User: The target is the anti-sigma factor antagonist from Nocardioides.

Target sequence: MSVDAEQGSASEPQFAVTVDDRGDVAVVQMSGELDVYTAPALRETLTEQISGSANRVVVDLTGLSFMDSTGLGVLLGTRKAAVAVSKSLAVVSVEGPVMRLISITGLEHVLQVFATVDEAVKPD

Starting binder sequence: SKEERKKRREAIKKRIEALINSIKEFLEKNKNKNSEEIKEIKRLAQFLLDFLKYILIEDVEEGEDDEELDEEIEIIVDHMEKLLKELIELVQ

This is the structural model for those sequences.
Amino acid sequence: MSVDAEQGSASEPQFAVTVDDRGDVAVVQMSGELDVYTAPALRETLTEQISGSANRVVVDLTGLSFMDSTGLGVLLGTRKAAVAVSKSLAVVSVEGPVMRLISITGLEHVLQVFATVDEAVKPD
Amino acid sequence: SKEERKKRREAIKKRIEALINSIKEFLEKNKNKNSEEIKEIKRLAQFLLDFLKYILIEDVEEGEDDEELDEEIEIIVDHMEKLLKELIELVQ
Repeated sequence: MSVDAEQGSASEPQFAVTVDDRGDVAVVQMSGELDVYTAPALRETLTEQISGSANRVVVDLTGLSFMDSTGLGVLLGTRKAAVAVSKSLAVVSVEGPVMRLISITGLEHVLQVFATVDEAVKPD
Repeated sequence: SKEERKKRREAIKKRIEALINSIKEFLEKNKNKNSEEIKEIKRLAQFLLDFLKYILIEDVEEGEDDEELDEEIEIIVDHMEKLLKELIELVQ
């Protein structure tokens, strides 16, 4: 097998989640479409971070091209899980379709929403 | 009290069920209205319907004793009730 040949050939990932572990804060970043098919992967990653050493989890939605109601449900459920273990959840979202869904559903009154990761990792 | 929390949760559940039914009614009443504006309103209404169904399942499955959760759901439900009223008025 050459270097990392399998990833370079034909497949095109539609949804990806990465974690930037900053010790007390974990920044979870994603790209692609968040829907009923991809939400389980996000939920698994967020559950891992809530169970880990970080006291604050930052969910960066700025790389999403699409989010449906299942994605919003995962965000709300993750917040509930974080609060249950005395941790916090912050969401990063910029102007656009995803932020409009957060606003129109009223979740901005329940979730901590920030415009940048830098803002989201600081407060408390 | 325990009885007051149970009544609060049942009231929240009934409000969510009423919202779900109202949105279904709205979509059915306007199924043949297809202007650009009304199409967008119907897409939003369908999104809200799916989200409310998700919330209803979570409440039923959790067997809630958590007063903070009830307060958060009430905030969302209050918002949804006002939003639905506005959507209905926009289409009239």

Expert: However believable they look, the structures and binding effects here are all computed, not measured.

User: What does F51D do to the binder?

Expert: Computed binding goes down sharply. F51, in the binder's second helix, rests against the target's L72 and L107, and with aspartate there the binder cannot be placed reliably. Burying a charge among leucines is probably too costly. The starting sequence remains the best design so far.

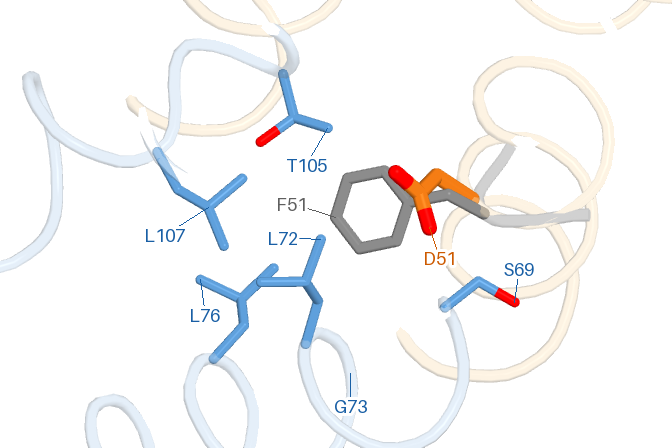
F51D overlaid on the earlier pose near the target's L72 and L107, with the old side chain gray, the new orange and target residues blue. Dashes in these pictures mark polar contacts in a single prediction; the discussion ignores those that don't recur across predictions.

User: What about E58Q, further along that helix?

Expert: Computed binding holds steady. Glutamate and glutamine both only graze the target's K80, so the charge seems to matter little. The binder's D59 gains a backbone hydrogen bond with K80, but the substitution is not kept.

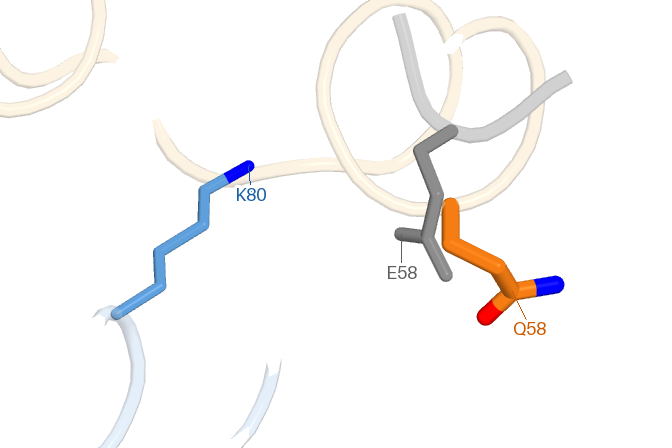
E58Q beside the target's K80.

User: And E72Y with I75H, in the third helix?

Expert: Computed binding goes down, so both are dropped. Tyrosine replaces a salt bridge to the target's R79 with a hydrogen bond and packing. Histidine settles against the target's H109, while binder positions 72 and 76 lose their hold on its V110. The lost charge pair may be responsible, though the substitutions are not separated.

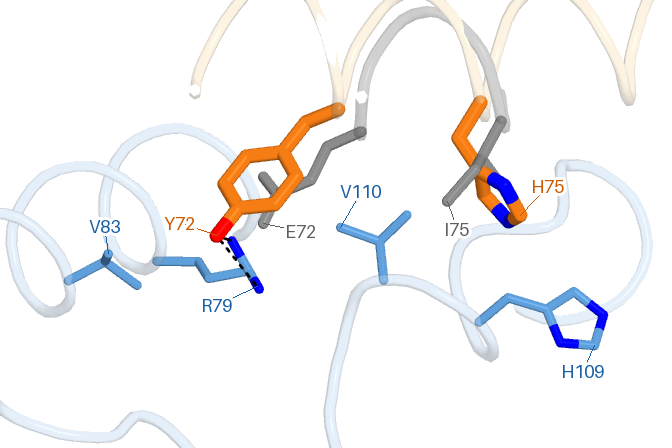
E72Y and I75H near the target's R79, H109 and V110.

User: How does E72D with M80L fare?

Expert: Computed binding goes up, making this the best design so far. The shorter aspartate keeps the salt bridge to the target's R79 and the contact with V110, and also packs against R79. Leucine meets the target's T105 as methionine does, and the binder's E68 gains contact with V83. A snugger fit is plausible, but neither substitution can take sole credit.

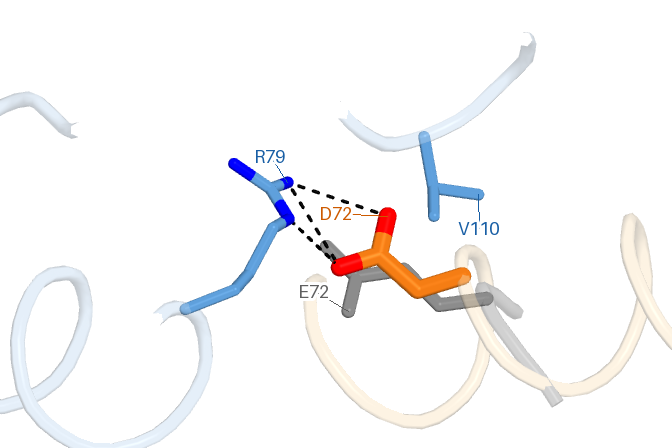
E72D with the target's R79 and V110.

User: What happens on adding L69Y?

Expert: Up goes computed binding, and Y69 is carried forward. Leucine at this third-helix position touches the target's K80 and V83, whereas tyrosine lies against L76 and K80. Its broad ring probably covers the leucine and the lysine's nonpolar stem more effectively.

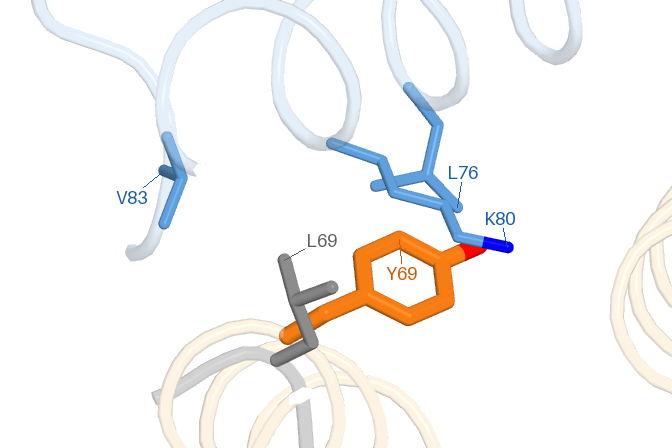
L69Y among the target's L76, K80 and V83.

User: Suppose the candidate carries E68V and H79N.

Expert: Computed binding stays about level, and neither is adopted. Valine retains contact with the target's V83 but gives up a salt bridge to R79. Asparagine keeps histidine's hydrogen bond to the backbone of the target's I104 and trades packing on T105 for a bond to its backbone. The binder's I75 also leaves the target's H109. Gains and losses may cancel.

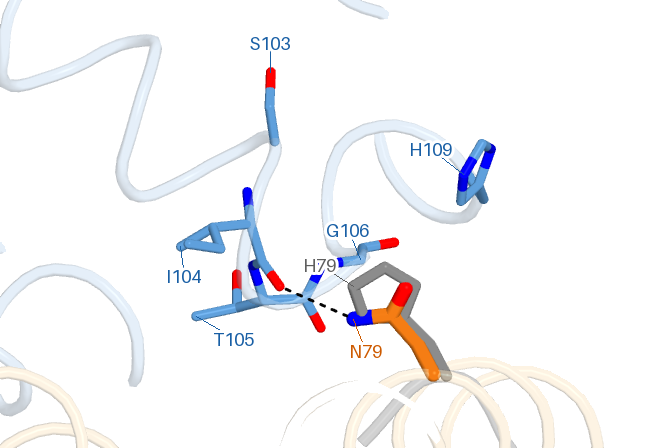
H79N beside the target's I104, T105 and G106.

User: What does Y54W do?

Expert: It leaves computed binding essentially unchanged. Y54, in the second helix, lies over the target's G73, where the absence of a side chain leaves room for a ring. Tryptophan also reaches the target's L76, with no evident benefit, so tyrosine stays.

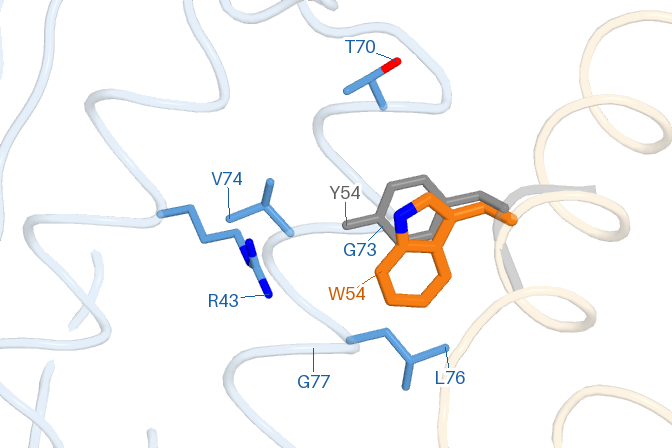
Y54W over the target's G73 and L76.

User: And Y54W together with H79N?

Expert: Again, computed binding hardly moves, and the pair is set aside. Tryptophan spans the target's G73, L76 and G77, and asparagine bonds to the backbone of I104 and T105. The binder's E58 gains a salt bridge to the target's R43, while its F47 and I75 lose touch with T105 and H109, respectively. Either hydrogen-bonding side chain seems workable at binder position 79.

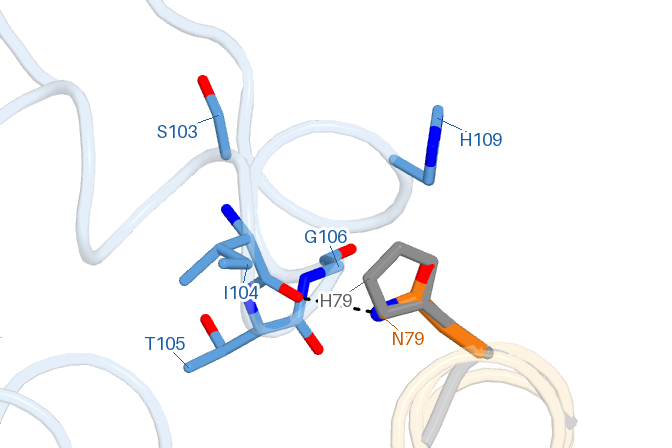
H79N near the target's I104, T105 and G106.

User: How about E68D with L80A?

Expert: There is no clear shift in computed binding, so neither is kept. Aspartate still touches the target's V83 but loses the salt bridge to R79, and alanine falls short of T105. Elsewhere, the target's R100 pairs with the binder's E40 but also sits near the binder's like-charged R43. Neither lost contact appears essential.

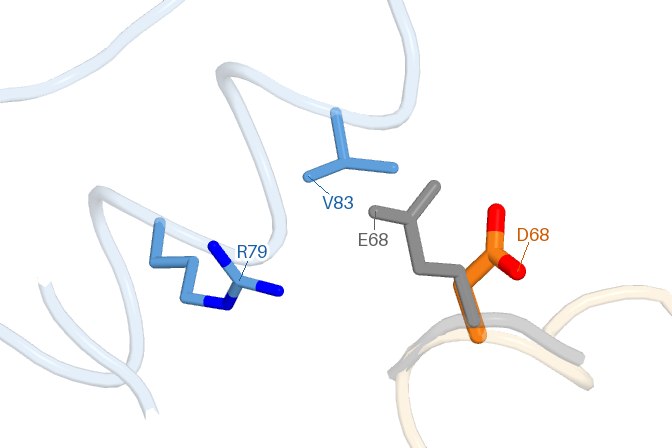
E68D near the target's R79 and V83.

User: What comes of F47V with L87Y?

Expert: Computed binding goes up, and both join the best design so far. F47, in the second helix, touches the target's D68, S69, L72, L101 and T105, while valine touches only L101. Position 87, late in the third helix, goes from no stable contact to brushing the target's I104.

The binder's L48 now packs against the target's I104 and T105, and its H79 bonds to the backbone of S103, although its I76 loses the target's L76 and L107. Removing the bulky ring may let the helices reseat, but the tyrosine could also contribute.

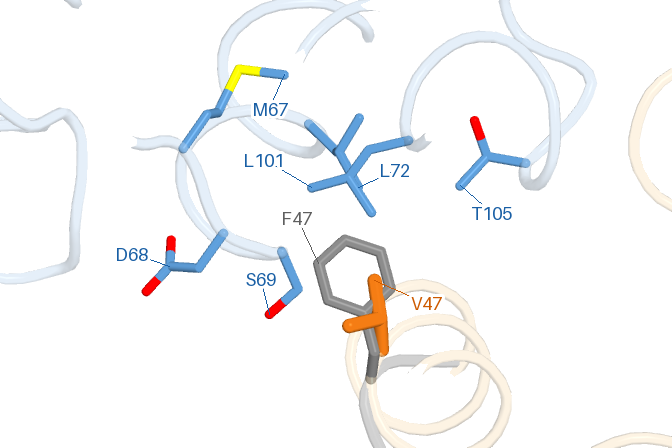
F47V near the target's L72, L101 and T105.

User: What about I76A and L83E, both in the third helix?

Expert: With these, computed binding goes down, and they are discarded. Isoleucine packs against the target's V110, whereas alanine merely skims T105. Glutamate abandons leucine's contact with the target's I104. Either loss of nonpolar packing could outweigh the few contacts gained elsewhere.

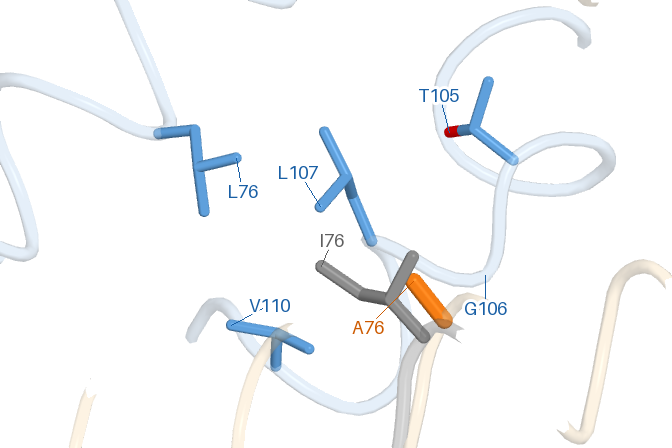
I76A near the target's T105 and V110.

User: Does K2L with Y54W change anything?

Expert: Computed binding is much the same, so the design stands. Position 2, in the first helix, has no lasting target contact either way. Tryptophan adds packing on the target's L76, as does the binder's I76, but it forfeits a hydrogen bond that Y54 now makes to the backbone of G73.

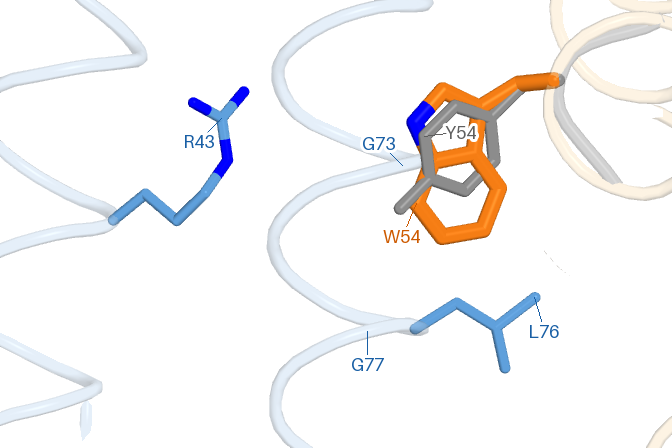
Y54W beside the target's G73 and L76.

User: And K14R with I76A?

Expert: This candidate sends computed binding down and is not kept. Neither lysine nor arginine at first-helix position 14 engages the target. Alanine again loses the target's V110, making it the likelier cause.

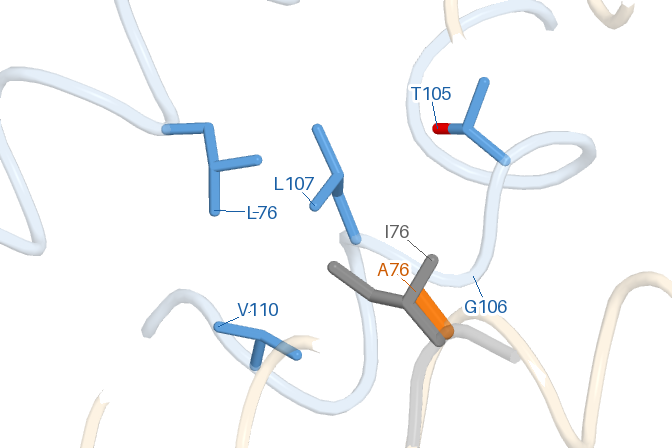
I76A with the target's T105 and V110.

User: What if K14R is paired with Y54W?

Expert: Computed binding neither rises nor falls appreciably, and neither is retained. R14 makes no stable target contact, and tryptophan again exchanges the hydrogen bond to the target's G73 for packing on L76. K14R therefore looks harmless.

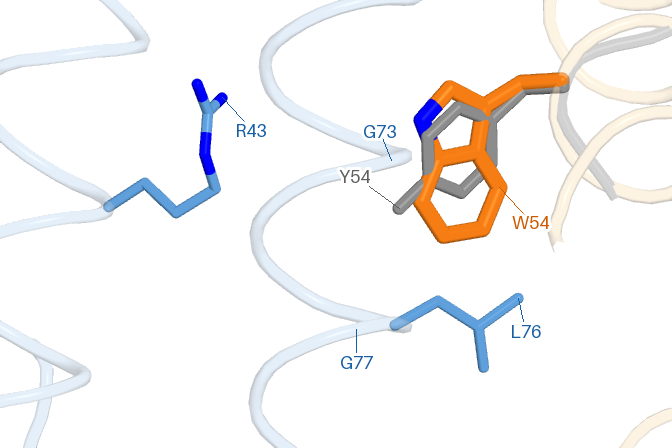
Y54W against the target's G73 and L76.

User: What does I76A do alone?

Expert: By itself, it takes computed binding down. Contact with the target's V110 disappears, and added packing of the binder's D72 on R79 does not compensate. Alanine is probably too small to fill this nonpolar space, which would account for both earlier candidates containing it. Isoleucine stays.

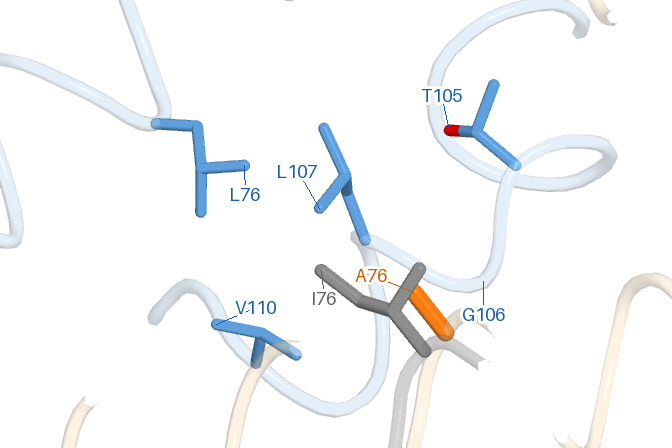
I76A beside the target's L76, T105 and V110.

User: How do Y69R and D72Y work out?

Expert: Computed binding goes down, and both are left behind. Arginine loses the ring's contacts with the target's L76 and K80, perhaps repelled by that lysine. Y72 packs against the target's L76 and V110 but cannot form a salt bridge with R79. The binder's I55 and I73 also lose the target's L76, while its I76 gains L107. Either substitution could be responsible.

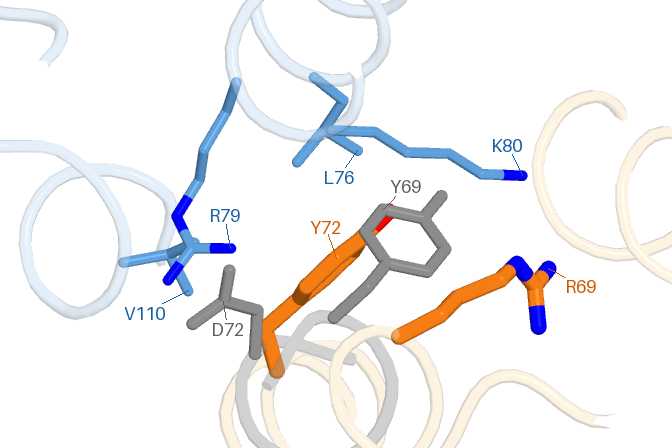
D72Y and Y69R among the target's L76, R79, K80 and V110.

User: What about L80M?

Expert: Computed binding is about even, so leucine stays. Both side chains rest on the target's T105, and the binder's F51 picks up contact with G73. This suggests that E72D supplies the gain from its pairing with M80L, although the surrounding design now differs.

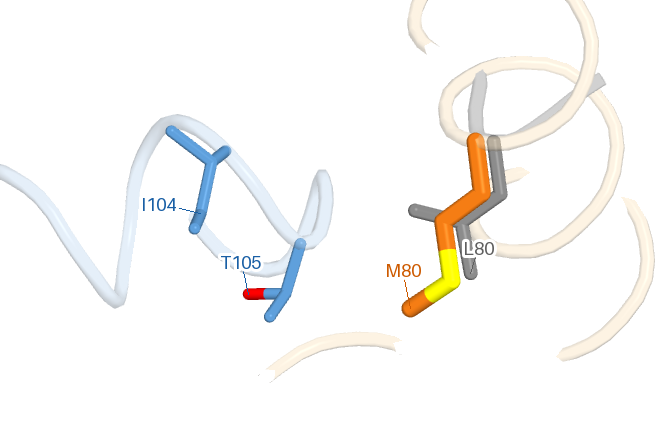
L80M near the target's I104 and T105.

User: Which design is best overall, and what does this target want?

Expert: The best carries F47V, L69Y, E72D, M80L and L87Y. Its computed binding is far above the starting design's, and its interface is predicted with confidence.

Final sequence: SKEERKKRREAIKKRIEALINSIKEFLEKNKNKNSEEIKEIKRLAQVLLDFLKYILIEDVEEGEDDEEYDEDIEIIVDHLEKLLKEYIELVQ

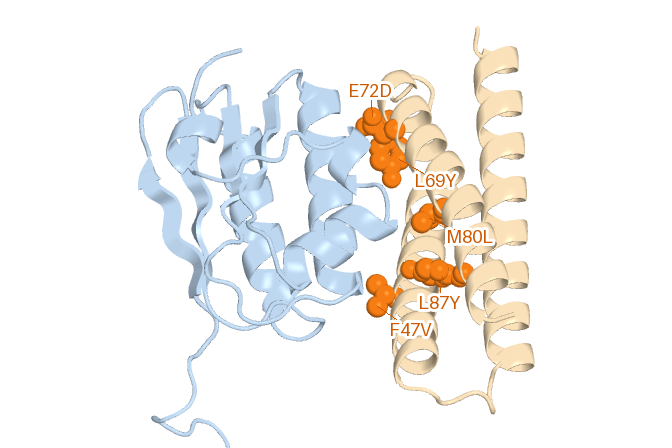
The final complex, with the target pale blue, the binder pale orange and side chains that differ from the start as orange spheres.

The predictions favor a nonpolar core on the binder's second and third helices: F51 against the target's L72, L76, T105 and L107, a substantial side chain such as I76 against V110, and L44, L48 and L83 around I104. They also favor a ring at binder position 69, across the target's L76 and K80, and a short acid at 72, facing R79. The smaller V47 is favored in combination with Y87.

Binder position 54 accepts tyrosine or tryptophan, 79 appears to take histidine or asparagine for bonding to the target's backbone, and 58, 68 and 80 look tolerant. The clearest things to avoid are an acid at binder position 51 and alanine at 76. Tyrosine at 72, arginine at 69, histidine at 75 and glutamate at 83 are also suspect, though each lowers computed binding only alongside another substitution, with no test on its own.